Designing a nanobody against the bacterial ribonuclease VapC

Target, VapC: MRAVLDASALLALLLDEPGAQRVEEALAEGAAISAVNLAEALSKLAERGGDPKGVRDRLKREGILGEVLVVFPFTEEDALGVARLRPLTRSLGLSLGDRACLALAQRLNLPALTADASWGALSLGVAVEVVR

Starting nanobody: QVKLEESGGGLVQAGGSLRLSCAASGSTSSINLMGWFRQAPGKEREFVADINARRDKTYYADSVKGRFTIYRDNYKNTVYLQMNSLKPEDTAVYYCNAFIFRGVKDYWGQGTQVTVSS

Co-folded model of the target and the binder:
Amino acid sequence: MRAVLDASALLALLLDEPGAQRVEEALAEGAAISAVNLAEALSKLAERGGDPKGVRDRLKREGILGEVLVVFPFTEEDALGVARLRPLTRSLGLSLGDRACLALAQRLNLPALTADASWGALSLGVAVEVVR
Amino acid sequence: QVKLEESGGGLVQAGGSLRLSCAASGSTSSINLMGWFRQAPGKEREFVADINARRDKTYYADSVKGRFTIYRDNYKNTVYLQMNSLKPEDTAVYYCNAFIFRGVKDYWGQGTQVTVSS
């Protein structure tokens, strides 16, 4: 498994934005995403007039969602990880969803893949890769 | 660009069979899913079936499961829908769809009419 995606990384691919190719390459090697970050990405599609159920269903039928991109539930352990990250990430204003991604990356011992360049300033012991 | 061309529609009696074809041309190597939707007059377009590029995953709407079968020939870039045990409720315009994951892109055919008489 290559990396844990945040919502911005998944959206870069879904919206064909800069960084989409890097995300697609990571998916080909296998990736993980928190259900929280999947919810954020699908919510953004809905706000832009998209069809989140249709996209989710087709990603599953294609064999991407659930096989190549593994969705992890948000657990009590993740909740503790998110809480511990709050004081360490407050200066960057990272959301609960951003910290869910980082918490999952920490416990899986995988880099976090993001389209948000501000994550490059993090010093958390988890590798961060910015796709843009 | 992906262009889709449907064929095989027509008039058939209830209990009969039809086979729809949809040939894709253009940038076909990027297509992740091919499939069929249908729309009856005054109703919303609804999903019927699809198949992925690797042909190891197929999906069917509950209303057609067990009666319809989808196949894909990657050399011809063509998807087929075998429709058996047709019912008047299956009467609709059937649209071929090609879906590309990157960019959430949908391409649609012009539609082919299927009419099932009782």

The site on VapC is mostly helical. Hydrophobic residues, including L13, L14, V55, L59 and I64, lie alongside the charged D16, E24, R58, R61, E62 and E67. Numbering is sequential along each chain and follows no antibody scheme. Every structure and every effect on binding here is computed, not measured.

Each candidate mutates the nanobody and is compared with the template, the best design so far.

Q: In CDR3, F99 rests against target R58, and G103 forms backbone hydrogen bonds with target L13 and L14. What do F99->Y and G103->K do together?

A: The modelled interaction gets much weaker, and the nanobody can no longer be placed reliably. Losing glycine's flexibility may disturb the backbone pairing, but this candidate cannot separate the mutations.

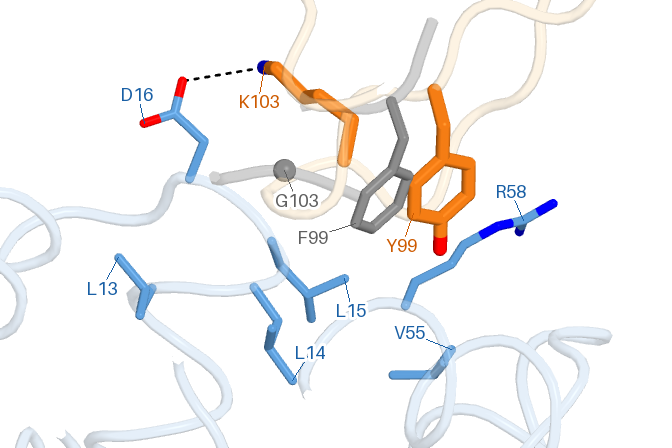
F99->Y and G103->K near target L13, L14 and R58, with old side chains gray, new ones orange and target residues blue. Only one of the repeated predictions is pictured each time, with dashes for its possible hydrogen bonds; only those that persist from model to model count as bonds in the text.

Q: N52 in CDR2 only grazes target R61 and E62. What follows from N52->Q?

A: Predicted binding weakens. Q52 makes only a faint contact, with target E67, so the longer amide may fit this spot poorly.

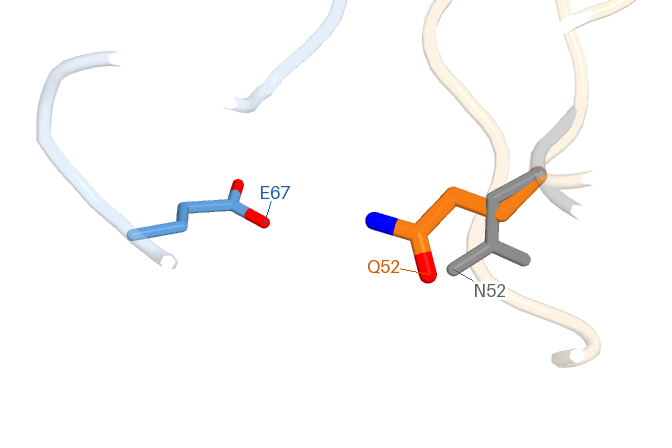
N52->Q near target E67, with the old binder laid onto the new pose.

Q: What about G103->Q alone, where the backbone pairs with target L13 and L14?

A: The result is a weaker modelled interaction with no dependable pose. Both candidates that replace this glycine suffer, suggesting that the loop needs its flexibility or small size.

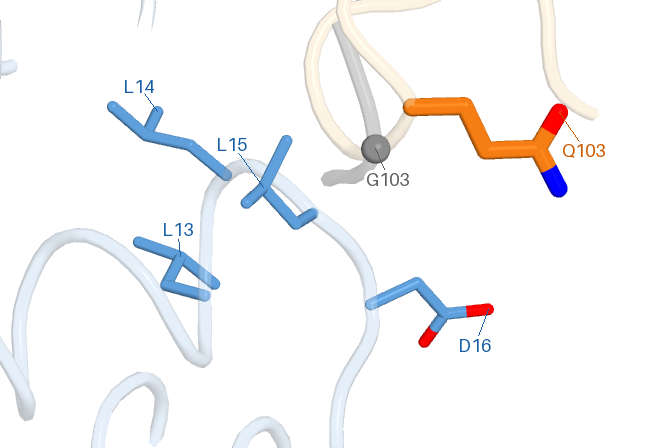
G103->Q beside target L13, L14, L15 and D16.

Q: How does N52->S fare, shortening the residue that brushes target R61 and E62?

A: The modelled interaction gets stronger, and this candidate becomes the template. S52 settles against target E62, while binder R55 gains a salt bridge to target E67. A smaller side chain probably lets CDR2 sit closer.

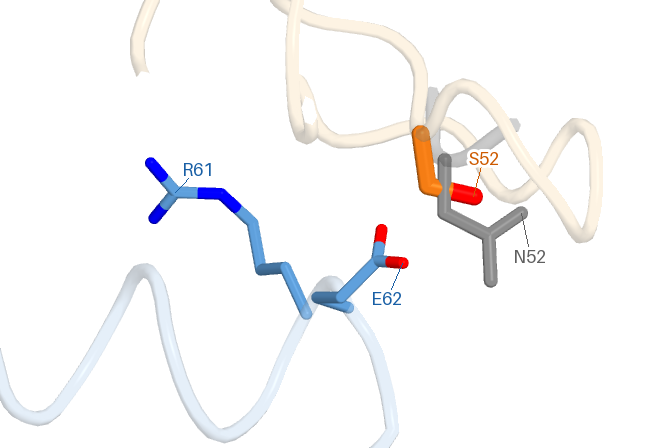
N52->S beside target R61 and E62.

Q: In CDR1, N32 lies against target E62, and L33 against target R58 and R61. What happens with N32->Y and L33->W?

A: Predicted binding falls sharply, and the binding pose becomes uncertain. The aromatic rings may crowd the target helix, though either mutation could be responsible.

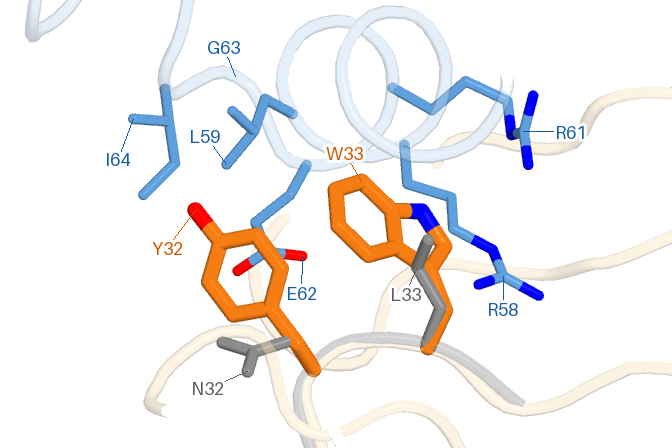
N32->Y and L33->W near target R58, R61 and E62, with the variant laid onto the earlier design's pose.

Q: K57 in CDR2 now makes only glancing contact with target R61. What does the charge reversal K57->D do?

A: It weakens the modelled interaction. D57 has no lasting partner. Binder N32 gains a hydrogen bond to target E62, but binder R102 stops packing against target Q21. An acid may be unwelcome in a loop facing target E62 and E67.

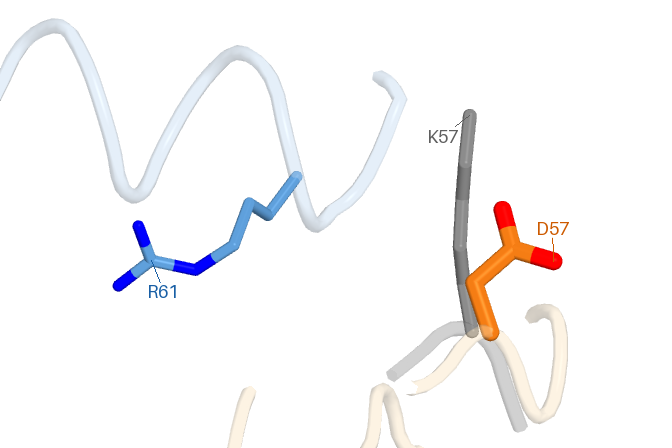
K57->D near target R61.

Q: The ring of F99 lies against target R58. What is the effect of F99->M?

A: The modelled interaction gets weaker, although M99 still touches that arginine. A flat aromatic face probably suits the positively charged guanidinium group better than a flexible chain does.

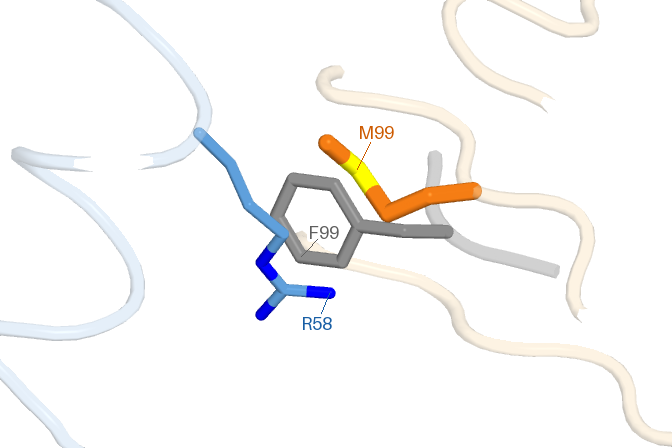
F99->M beside target R58.

Q: K105 in CDR3 forms a salt bridge with target D16. What comes of K105->L?

A: Predicted binding stays about the same, and the template is kept. The bridge disappears, so it seems to contribute little. At target E62, binder N32 gains a hydrogen bond while binder S52 loses its packing.

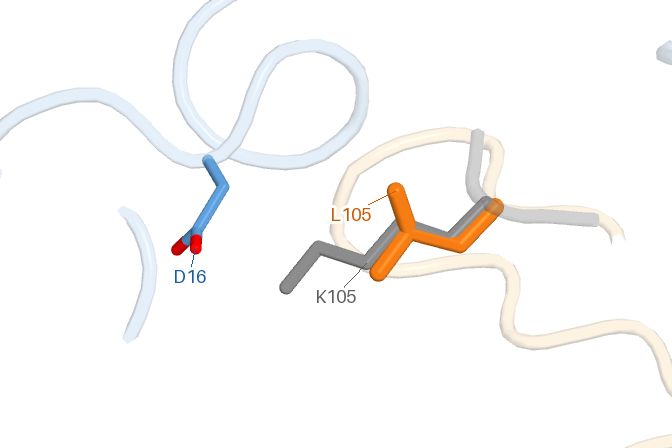
K105->L near target D16.

Q: R54 in CDR2 lightly touches target E62. How does R54->K compare?

A: It gives a weaker modelled interaction. K54 holds no steady contact, and binder S52 no longer packs against target E62. Since the charge is unchanged, arginine's reach or its broad hydrogen-bonding head may matter.

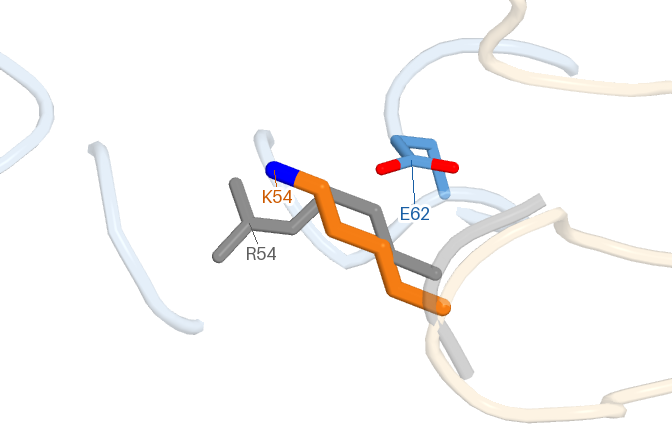
R54->K near target E62.

Q: D56 in CDR2 has no steady partner, while V104 in CDR3 pairs backbones with target L14 and touches target L14 and V55. What do D56->G and V104->L bring?

A: The modelled interaction is essentially unchanged, so the pair is not adopted. L104 keeps those contacts and also reaches target L45. New hydrogen bonds join binder S52 to target E62 and binder N97 to target R58, and binder F101 meets target E62. The added contacts do not explain the flat result.

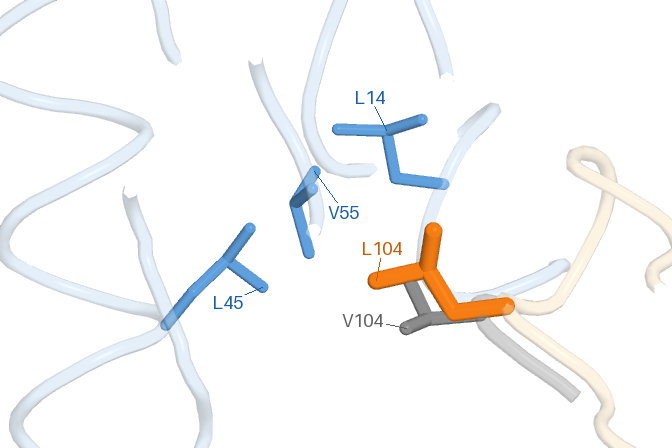
V104->L among target L14, L45 and V55.

Q: F101 in CDR3 sits against the target's hydrophobic L13, L59 and I64. What does F101->V do?

A: The modelled interaction gets much stronger, making this the new template. V101 touches the same residues. At target E62, binder N32 gains a hydrogen bond, S52 trades packing for one, and R55 adds packing, while binder R102 loses its packing on target Q21. The compact valine may cover the patch while letting the other loops seat better.

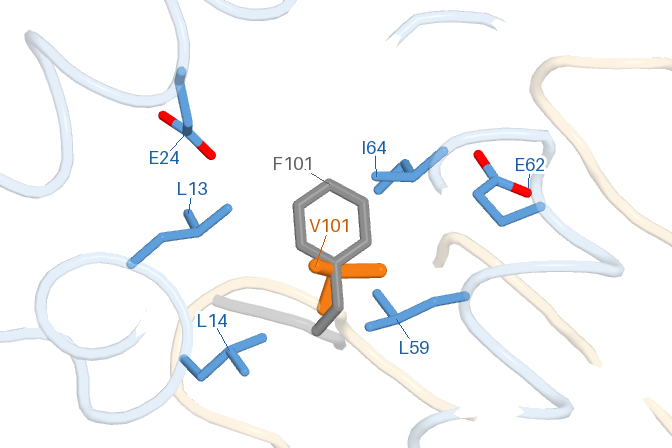
F101->V among target L13, L59, E62 and I64.

Q: A53 in CDR2 just reaches target E62, and V104 still contacts target L14 and V55. What happens with A53->I and V104->L?

A: Predicted binding strengthens, and both mutations enter the template. I53 has no stable target contact, L104 keeps its backbone bond and adds target L45, and binder K105 loses its bridge to target D16. Fuller hydrophobic packing may help, but V104->L brought no gain alongside D56->G, so neither mutation can take the credit alone.

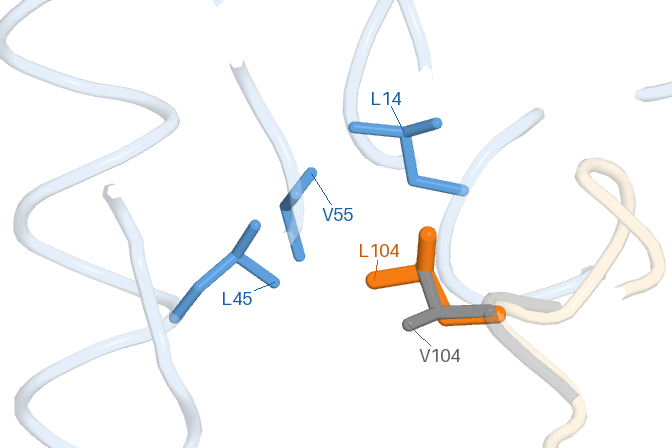
V104->L with target L14, L45 and V55.

Q: F99 still leans on the target's positively charged R58. What is the result of F99->E?

A: The modelled interaction becomes far weaker. E99 does form a salt bridge with target R58, but it also lies near the like-charged target E62. Contacts rearrange, with binder F47 and D50 losing their packing on target R61, and binder L33 on target R58. Repulsion and the missing ring probably outweigh the bridge.

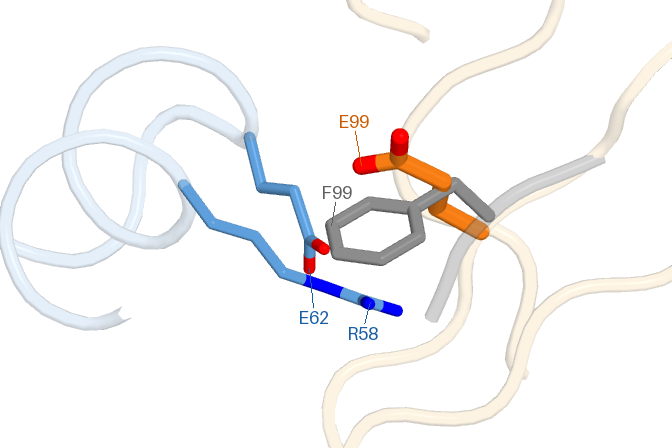
F99->E near target R58 and E62, with the old binder laid onto the new pose.

Q: N97, at the base of CDR3, hydrogen-bonds to target R58. How does N97->F fare?

A: Predicted binding drops steeply. F97 finds no steady target contact, and binder Y59 loses its hydrogen bond to the backbone of target R61. Despite some new packing elsewhere, the ring cannot replace the polar bond and may displace its neighbors.

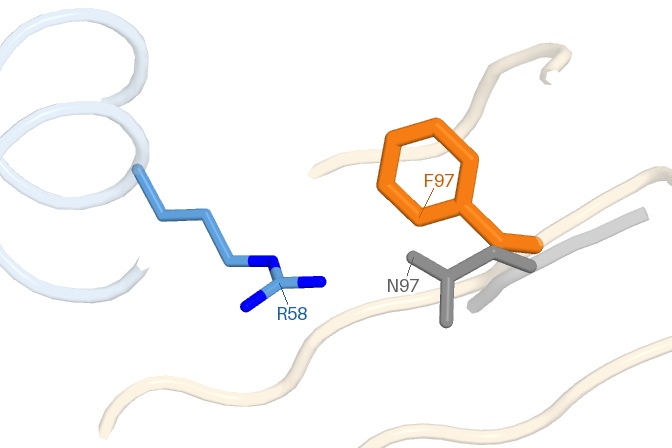
N97->F near target R58.

Q: S52 hydrogen-bonds to target E62, and K105 now only skims target D16. What do S52->I and K105->I do together?

A: They make the modelled interaction much weaker. I52 presses against target R61 and E62 without the hydrogen bond, and I105 has no lasting partner. Binder L33 loses packing on target R58 and R61, and binder R55 loses its bond to the backbone of target R61. Position 52 is the likelier cause, since K105->L changed little.

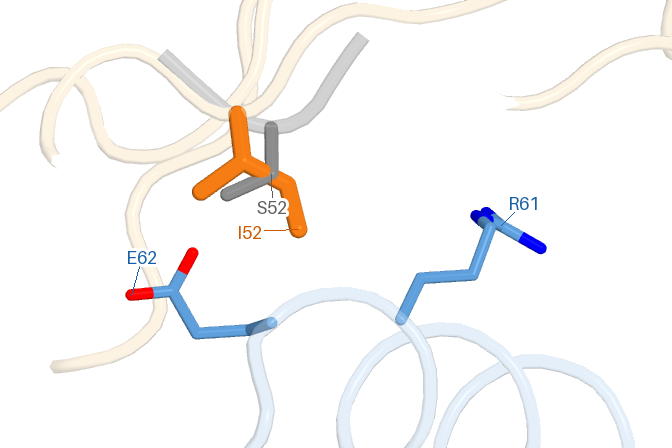
S52->I beside target R61 and E62.

Q: D106 in CDR3 makes a salt bridge with target R58. What follows from D106->S?

A: Predicted binding holds roughly level, and the template stays. S106 scarcely reaches that arginine, but binder F37 now lies against it, perhaps offsetting the lost bridge.

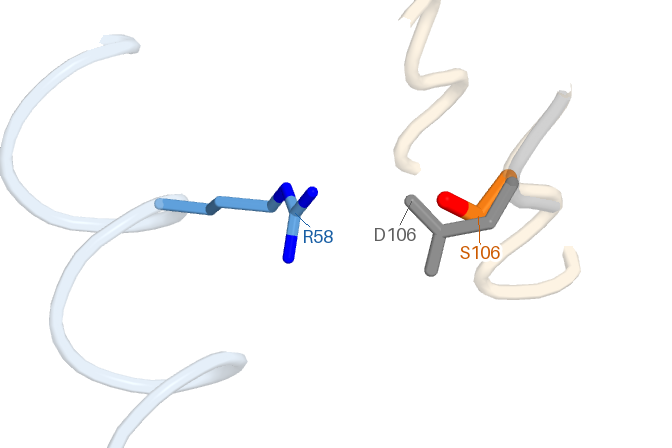
D106->S near target R58.

Q: What does S52->I do by itself, replacing the serine that hydrogen-bonds to target E62?

A: The modelled interaction gets much weaker, so this mutation suffices for a large loss. I52 contacts target R61 and E62, but hydrogen bonds from binder N32 to target E62 and from binder R55 to target R61 vanish, as does binder L33's packing on target R61. A branched, nonpolar side chain seems to disrupt a tight polar network.

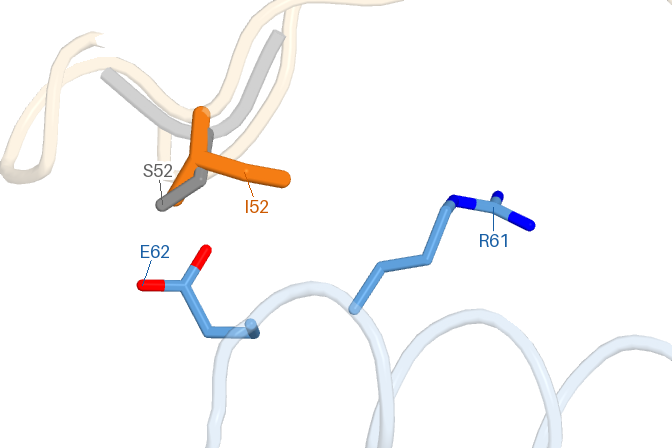
S52->I with target R61 and E62.

The best design overall carries N52->S, A53->I, F101->V and V104->L. Its modelled interaction is much stronger than that of the starting nanobody, and its interface is predicted with confidence.

Final nanobody: QVKLEESGGGLVQAGGSLRLSCAASGSTSSINLMGWFRQAPGKEREFVADISIRRDKTYYADSVKGRFTIYRDNYKNTVYLQMNSLKPEDTAVYYCNAFIVRGLKDYWGQGTQVTVSS

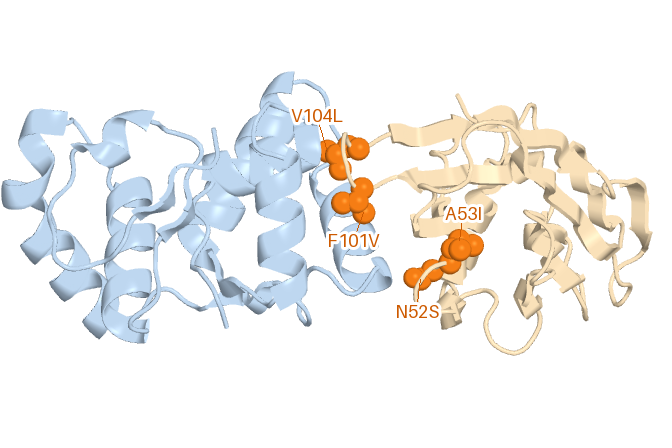
The whole final complex, with the target pale blue, the binder pale orange and side chains that differ from the start as orange spheres.

Against VapC, the predictions favor a CDR3 that covers the hydrophobic patch with aliphatic side chains. Valine is preferred to phenylalanine at binder position 101, against target L59 and I64. Glycine at 103 pairs backbones with target L13 and L14, and leucine at 104 reaches target L45, though its gain appears only together with binder I53. Binder R102, never varied, bridges to target D16 and E24.

Along the charged helix, the predictions favor an aromatic F99 and a polar N97 facing target R58, and a small hydrogen-bonding S52 facing target E62. Binder N32, R54 and R55 also surround that glutamate, while binder L33, F47, D50 and Y59 hold target R61. The salt bridges of binder K105 and D106 each appear dispensable. On the binder, the predictions advise against a longer or branched residue at 52, replacing G103, phenylalanine at 97, paired large aromatics at 32 and 33, lysine at 54, and acids at 57 or 99.